Design review of a minibinder against acyl carrier protein

The binder covered a mostly helical face of acyl carrier protein from Bacillota, where exposed leucine, phenylalanine and methionine side chains formed a hydrophobic strip bordered by aspartates and glutamates. Every structure and outcome here reflects a computational prediction of the interface, not a laboratory result.

Target sequence: MFEEIKAIVAENLGADKDSITPETSFSEDLKADSLDLFEMVMAFEEHFGVDIPAEELEQLKTVGDVMSYVESHKA

Starting binder, 77 residues: SDSMAEVEAALRRVPELLEQLAATSPRDNRRSMALLAQMHELARRVPSLRRRIHRIIGRVIRRFKRLSRELREAAAQ

This is the structural model for those sequences.
């Protein structure tokens, strides 16, 4: 799961996959803007088969936040 | 499963949202995000159209990113 999340983050935000940790912030560390986050989240939805409402986007600030969300909402 | 009425309503609504997005400046972040969020909600409510709507959203985002980049480059010169 973490490797898959890192791959999606690297592809969508242009980050070095090996530098990503659970504490990595999308906006602060990777300088993602709102459109970047929206597109990346759709990629997460497609890959993991989860549903992420727009209001949840504001709460998913780090890679770890995404990991937690996917773990608690997959299946 | 989706009803025919829900599918038909979404098929009418998506072009309306696209027209509003086309009329919205990429620099108007709040309105752009609100319109994209409405399209995303349609994909959630009408699963049979989810993949098509997500593809459309992706194309809009790529266009906005390209236009925003061009505007920043023009302003820097």
């Amino acid at each position: 799961m973490f490797e898959e999340i890192k791959a999606i983050v690297a592809e969508n935000l242009g980050a070095d996959k090996d530098s990503i940790t659970p504490e990595t912030s999308f906006s602060e560390d990777l300088k993602a803007d709102s459109l970047d986050l929206f597109e990346m989240v759709m990629a997460f939805e497609e890959h993991f088969g989860v549903d992420i409402p727009a209001e949840e986007l504001e709460q998913l600030k780090t890679v770890g936040d995404v990991m937690s969300y996917v773990e608690s909402h997959k299946a | 499963s989706d009803s025919m009425a829900e599918v038909e309503a979404a098929l009418r609504r998506v072009p309306e949202l696209l027209e509003q997005l086309a009329a919205t400046s990429p620099r108007d972040n709040r309105r752009s995000m609100a319109l994209l969020a409405q399209m995303h909600e349609l994909a959630r409510r009408v699963p049979s159209l989810r993949r098509r709507i997500h593809r459309i959203i992706g194309r809009v985002i790529r266009r906005f990113k390209r236009l925003s980049r061009e505007l920043r480059e023009a302003a820097a010169q």

The starting binder used its second and third helices. From helix 2, M33, L36 and H40 gathered around target F38. From helix 3, I57 and I61 lay along the hydrophobic strip, while R50, H54 and K65 made polar contacts along its edges.

Step 1 made R50P, and predicted binding was severely impaired. Binder R50, early in helix 3, had hydrogen-bonded to the backbone of target V50, in a loop. The proline variant could not be placed reliably on the target. Proline cannot donate that bond and also constrains the backbone, so either effect may have contributed.

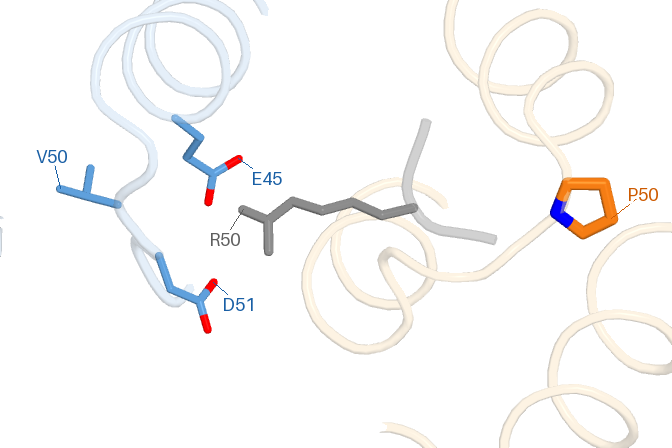
R50P overlaid on the earlier pose, with the old side chain in gray, the new one in orange, and target E45, V50 and D51 in blue. Each close-up shows one of several predicted models, with close polar atoms joined by dashes; the text goes by what most predictions agree on, which may be fewer bonds.

Step 2 evaluated R50E/R51Q, and this binder was predicted to bind far more weakly than the running best, still the starting design. Binder R51 had only grazed target E46, whereas R50 had supplied the bond to the loop. No dependable binding mode emerged. Glutamate cannot donate to a backbone carbonyl and would probably be repelled by target D51, though the two substitutions were not separated.

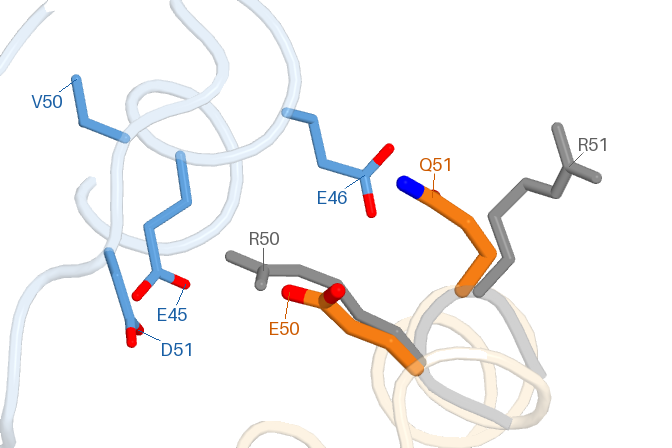
R50E/R51Q overlaid on the earlier pose, beside target E45, E46, V50 and D51.

Modelled affinity following F64L/S68R, in step 3, turned out higher. Toward the far end of helix 3, binder F64 had scarcely reached target L35, and S68 had had no consistent partner. Both L64 and R68 packed against L35. Leucine may have fitted there better than the rigid ring, with arginine's long chain adding cover, but the gain belonged to the pair. Both were carried forward.

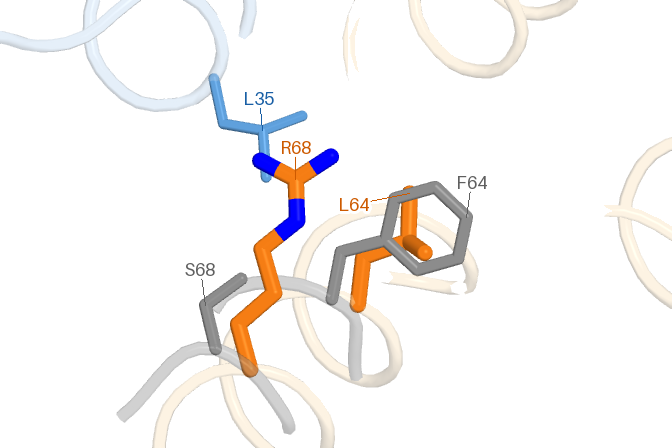
F64L/S68R beside target L35.

In step 4, M33L/I57V was predicted to destabilize the complex. In the running best, binder M33 had touched target S34, L35 and F38; the shorter, branched leucine reached only S34. Binder V57 kept the isoleucine's contacts with target F38 and M42. Elsewhere, binder N29 lost its hydrogen bond to target S34, and binder H54 gained contact with target E45. Thinner packing around position 33 was a plausible cause, although the smaller valine could also have cost something.

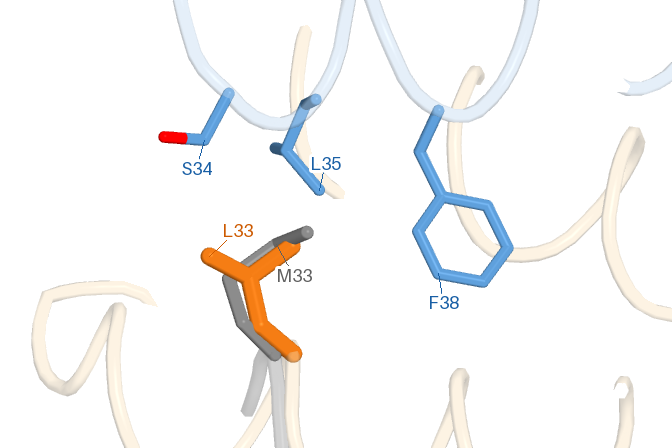
M33L with target S34, L35 and F38.

With R50E/R62Q installed in step 5, the design was expected to be a far inferior binder. Binder R50 had by then been making a salt bridge to target D51 as well as its backbone bond, while binder R62, on helix 3, had only brushed target E39. The variant found no convincing position. As in step 2, it lost two positive charges and gained a negative one against an acidic target, and the shared R50E was the likelier cause.

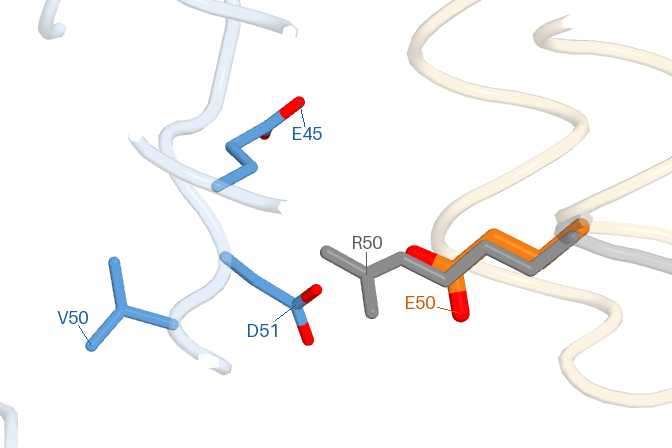
R50E with target E45, V50 and D51.

Step 6 made L36P/K65T, and the prediction was that binding would be badly compromised. Binder L36 had rested on target F38, and binder K65 had lain against target L35 while forming salt bridges to D36 and E39. The variant's placement was too uncertain to assign contacts. Proline could have disrupted helix 2, and threonine lacked lysine's reach and charge, so either might have done the damage.

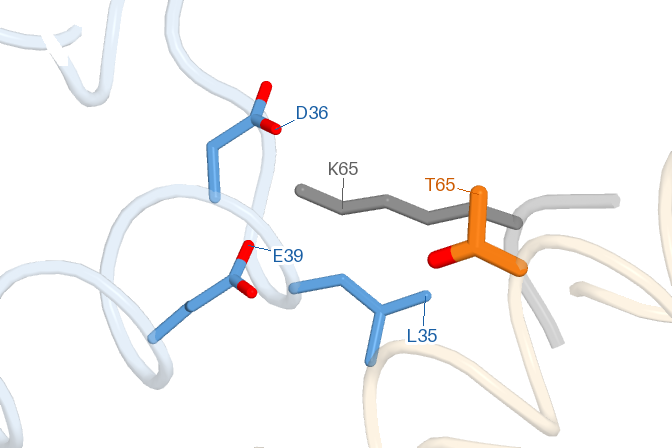
K65T overlaid on the earlier pose, near target L35, D36 and E39.

For G58R in step 7, the model indicated improved binding. Binder G58, in the middle of helix 3, had made only glancing contact with target M42. Arginine packed against target E39 and formed a salt bridge with E46, and binder H54 also gained packing and a hydrogen bond with target E46. A long cationic side chain appeared to suit this acidic border, and replacing glycine may have steadied the helix too. G58R joined the running best.

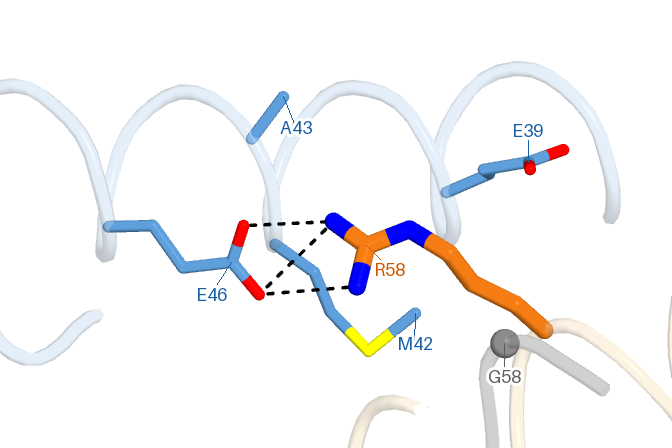
G58R among target E39, M42, A43 and E46.

Step 8 evaluated N29H/K65G, which was predicted to bind far more weakly than the running best. On helix 2, binder N29 had hydrogen-bonded to target S34, and histidine made no lasting contact. On helix 3, glycine gave up the salt bridge from binder K65 to target D36 and most of the packing on L35. Both helices thus lost contacts at the same end of the site, which could account for the size of the drop.

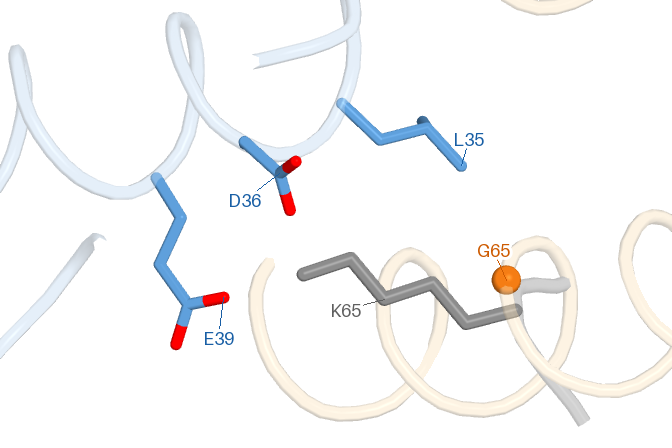
K65G with target L35, D36 and E39.

Computed affinity following R44E/K65Y, in step 9, came out much lower. Binder R44, on helix 2, had leaned on target D51 and P53, and binder K65 had engaged target L35 and D36. No reliable arrangement of the complex resulted. Glutamate probably met repulsion near target D51, and tyrosine could not replace a salt bridge, but their shares of the loss were unknown.

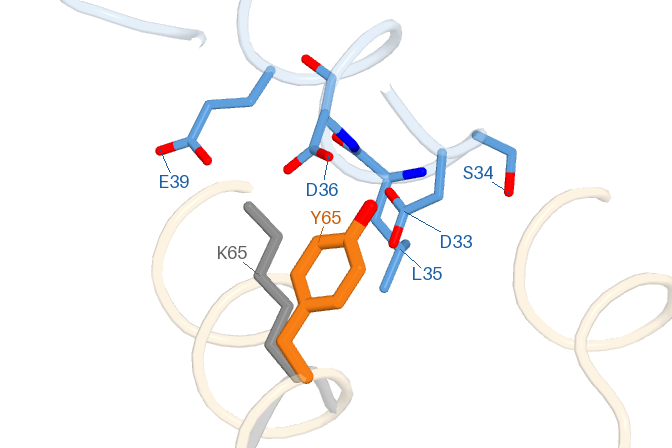
K65Y overlaid on the earlier pose, with target D33, S34, L35, D36 and E39.

In step 10, H54F left the predicted stability of the complex about unchanged. Binder H54 had packed against target M42 and E46 and hydrogen-bonded to E46. Phenylalanine lost the bond but kept the packing and extended it to target E45, while binder R58 ceased to pack on target E39. The wider ring contact may have offset these losses. The running best kept histidine.

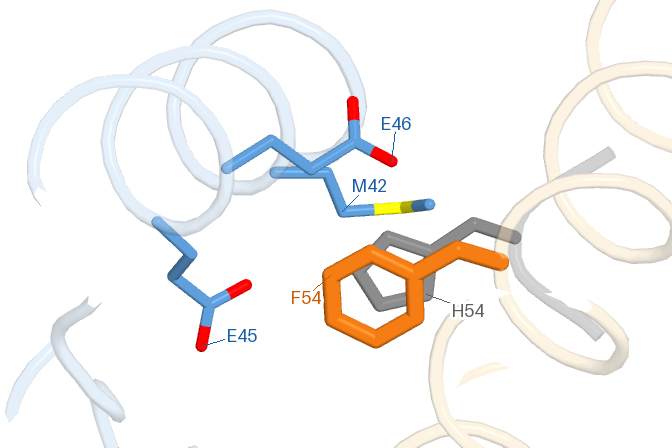
H54F against target M42, E45 and E46.

With R50H installed in step 11, the model gave a far inferior binder. Binder R50 had bonded to the backbones of target E45 and V50 and paired with D51, whereas histidine held no persistent contact. Packing of binder H54 on target E46 and of binder R58 on target E39 also lapsed, though binder K65 gained packing on target D36. This substitution isolated position 50 without proline or a charge reversal, suggesting that arginine's reach, charge and hydrogen-bond donors were what mattered.

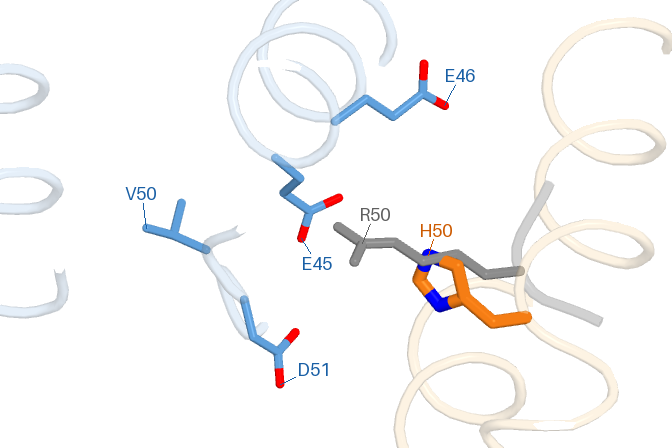
R50H with target E45, E46, V50 and D51.

Step 12 made S32I/K65H, and the prediction was that binding would be improved. Binder S32, on helix 2, had had no regular contact, and isoleucine just reached target L35. Binder H65 kept lysine's packing on L35 and exchanged the salt bridge to target D36 for a hydrogen bond. Binder M33 lost its contact with target L35. These contacts did not readily explain the gain. Both substitutions were carried forward.

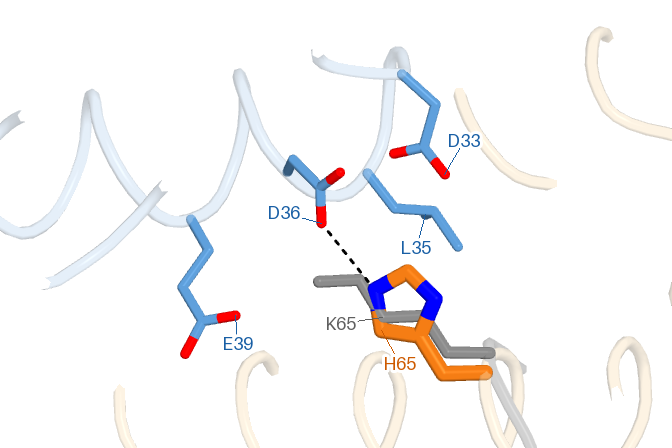
K65H with target D33, L35, D36 and E39.

For L36M/L64H in step 13, the model indicated impaired binding. Binder M36 kept the leucine's contact with target F38 and added L35, but binder H64 hardly met target L35, where L64 had packed. Binder H54 gained contact with target E45, and binder H65 a hydrogen bond to target D33. Losing the nonpolar packing at position 64 may have outweighed these additions, though a cost from methionine could not be excluded.

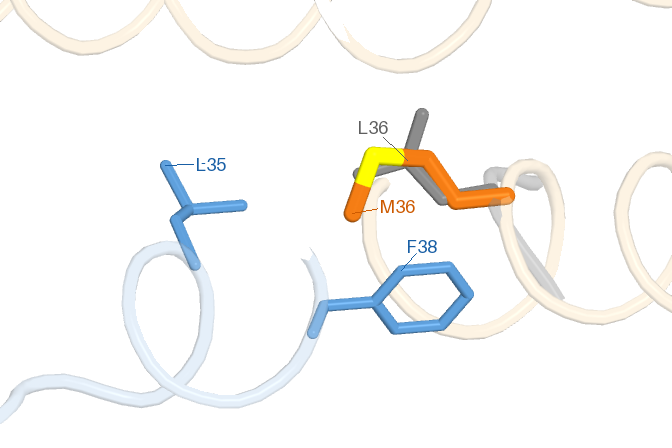
L36M beside target L35 and F38.

Step 14 evaluated I57Y/I61H, and this design was expected to bind far more weakly than the running best. Binder I57 had covered target F38 and M42, and binder I61 had covered target L35, F38 and E39. The variant had no well-defined position on the target. Bulkier, more polar rings probably fitted poorly at the hydrophobic center of the interface, although neither was tried alone.

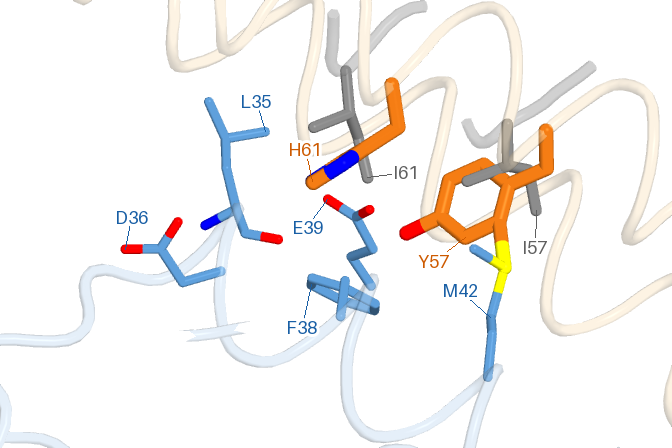
I57Y/I61H with target L35, D36, F38, E39 and M42.

Predicted affinity following L36A/A37Y, in step 15, turned out much lower. Binder A36 still touched target F38, as leucine had. Binder A37 had only skimmed that ring, whereas tyrosine packed on it and on target A54, and binder M33 regained target L35. The contacts alone did not account for the loss. Alanine may have buried less of target F38, or tyrosine may have crowded the interface.

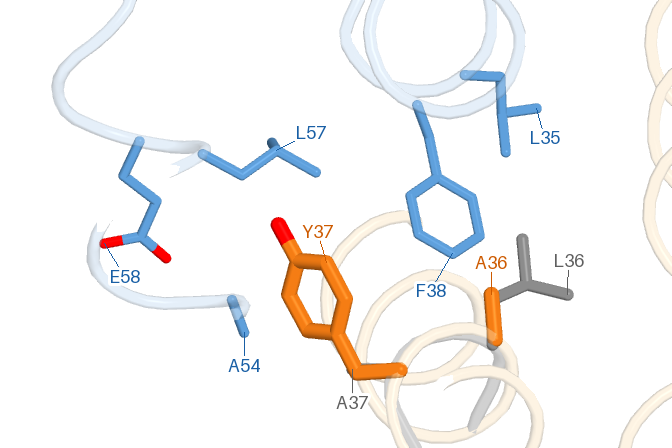
L36A/A37Y with target L35, F38, A54, L57 and E58.

In step 16, H54F/H65K left the modelled complex about as stable as before. Binder F54 again traded the hydrogen bond to target E46 for packing on E45, and binder R58 again lost packing on target E39. Binder K65 stayed on target L35 and replaced histidine's hydrogen bond with salt bridges to D36 and E39. Together with step 10, this suggested that lysine and histidine served similarly at position 65, so the gain in step 12 could not simply be assigned to K65H. Neither substitution was kept.

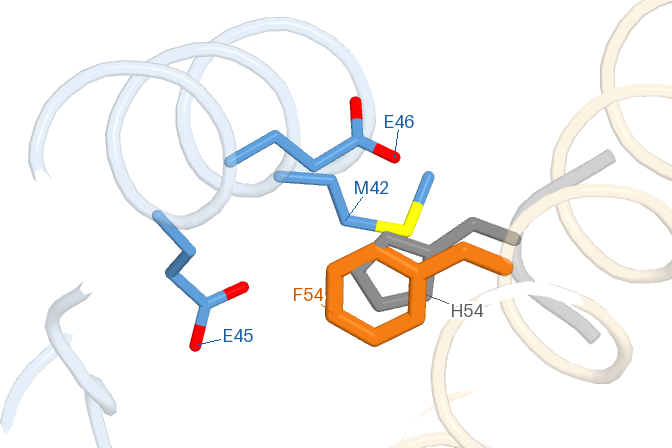
H54F with target M42, E45 and E46.

The best design overall came from step 12. It carried S32I/G58R/F64L/K65H/S68R and was predicted to bind far better than the start, with a confidently modelled interface.

Final binder: SDSMAEVEAALRRVPELLEQLAATSPRDNRRIMALLAQMHELARRVPSLRRRIHRIIRRVIRRLHRLRRELREAAAQ

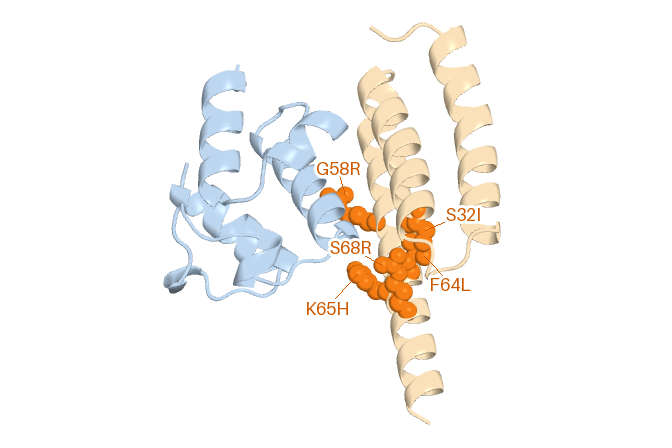
The whole final complex, with the target in pale blue, the binder in pale orange, and side chains that differ from the start as orange spheres.

The predictions favored a binder that covered target L35, F38 and M42 with nonpolar side chains of moderate size. Binder I57 and I61 formed the center, flanked by M33, L36 and L64, while binder H40 lay on target F38 and hydrogen-bonded to E45. Variants that shrank those nonpolar residues or replaced them with polar rings fared worse, although all of that evidence came from paired substitutions. Binder I32 and R68 arrived in favorable pairs, but neither was a main contact in the final complex.

Around that center, the predictions favored cations and hydrogen-bond donors facing the acidic border. The clearest preferences were arginine at binder position 50, reaching the target V50 backbone and D51, and arginine at 58, which finally bridged target E39 and E46. Binder position 65 accepted histidine or lysine against target L35 and D36, position 54 accepted histidine or phenylalanine over target M42, and binder N29 supplied a bond to target S34. The predictions argued against replacing binder R50 and, less directly, against glutamate near target D51, proline within the contacting helices, and stripping the polar contacts from target S34 and D36.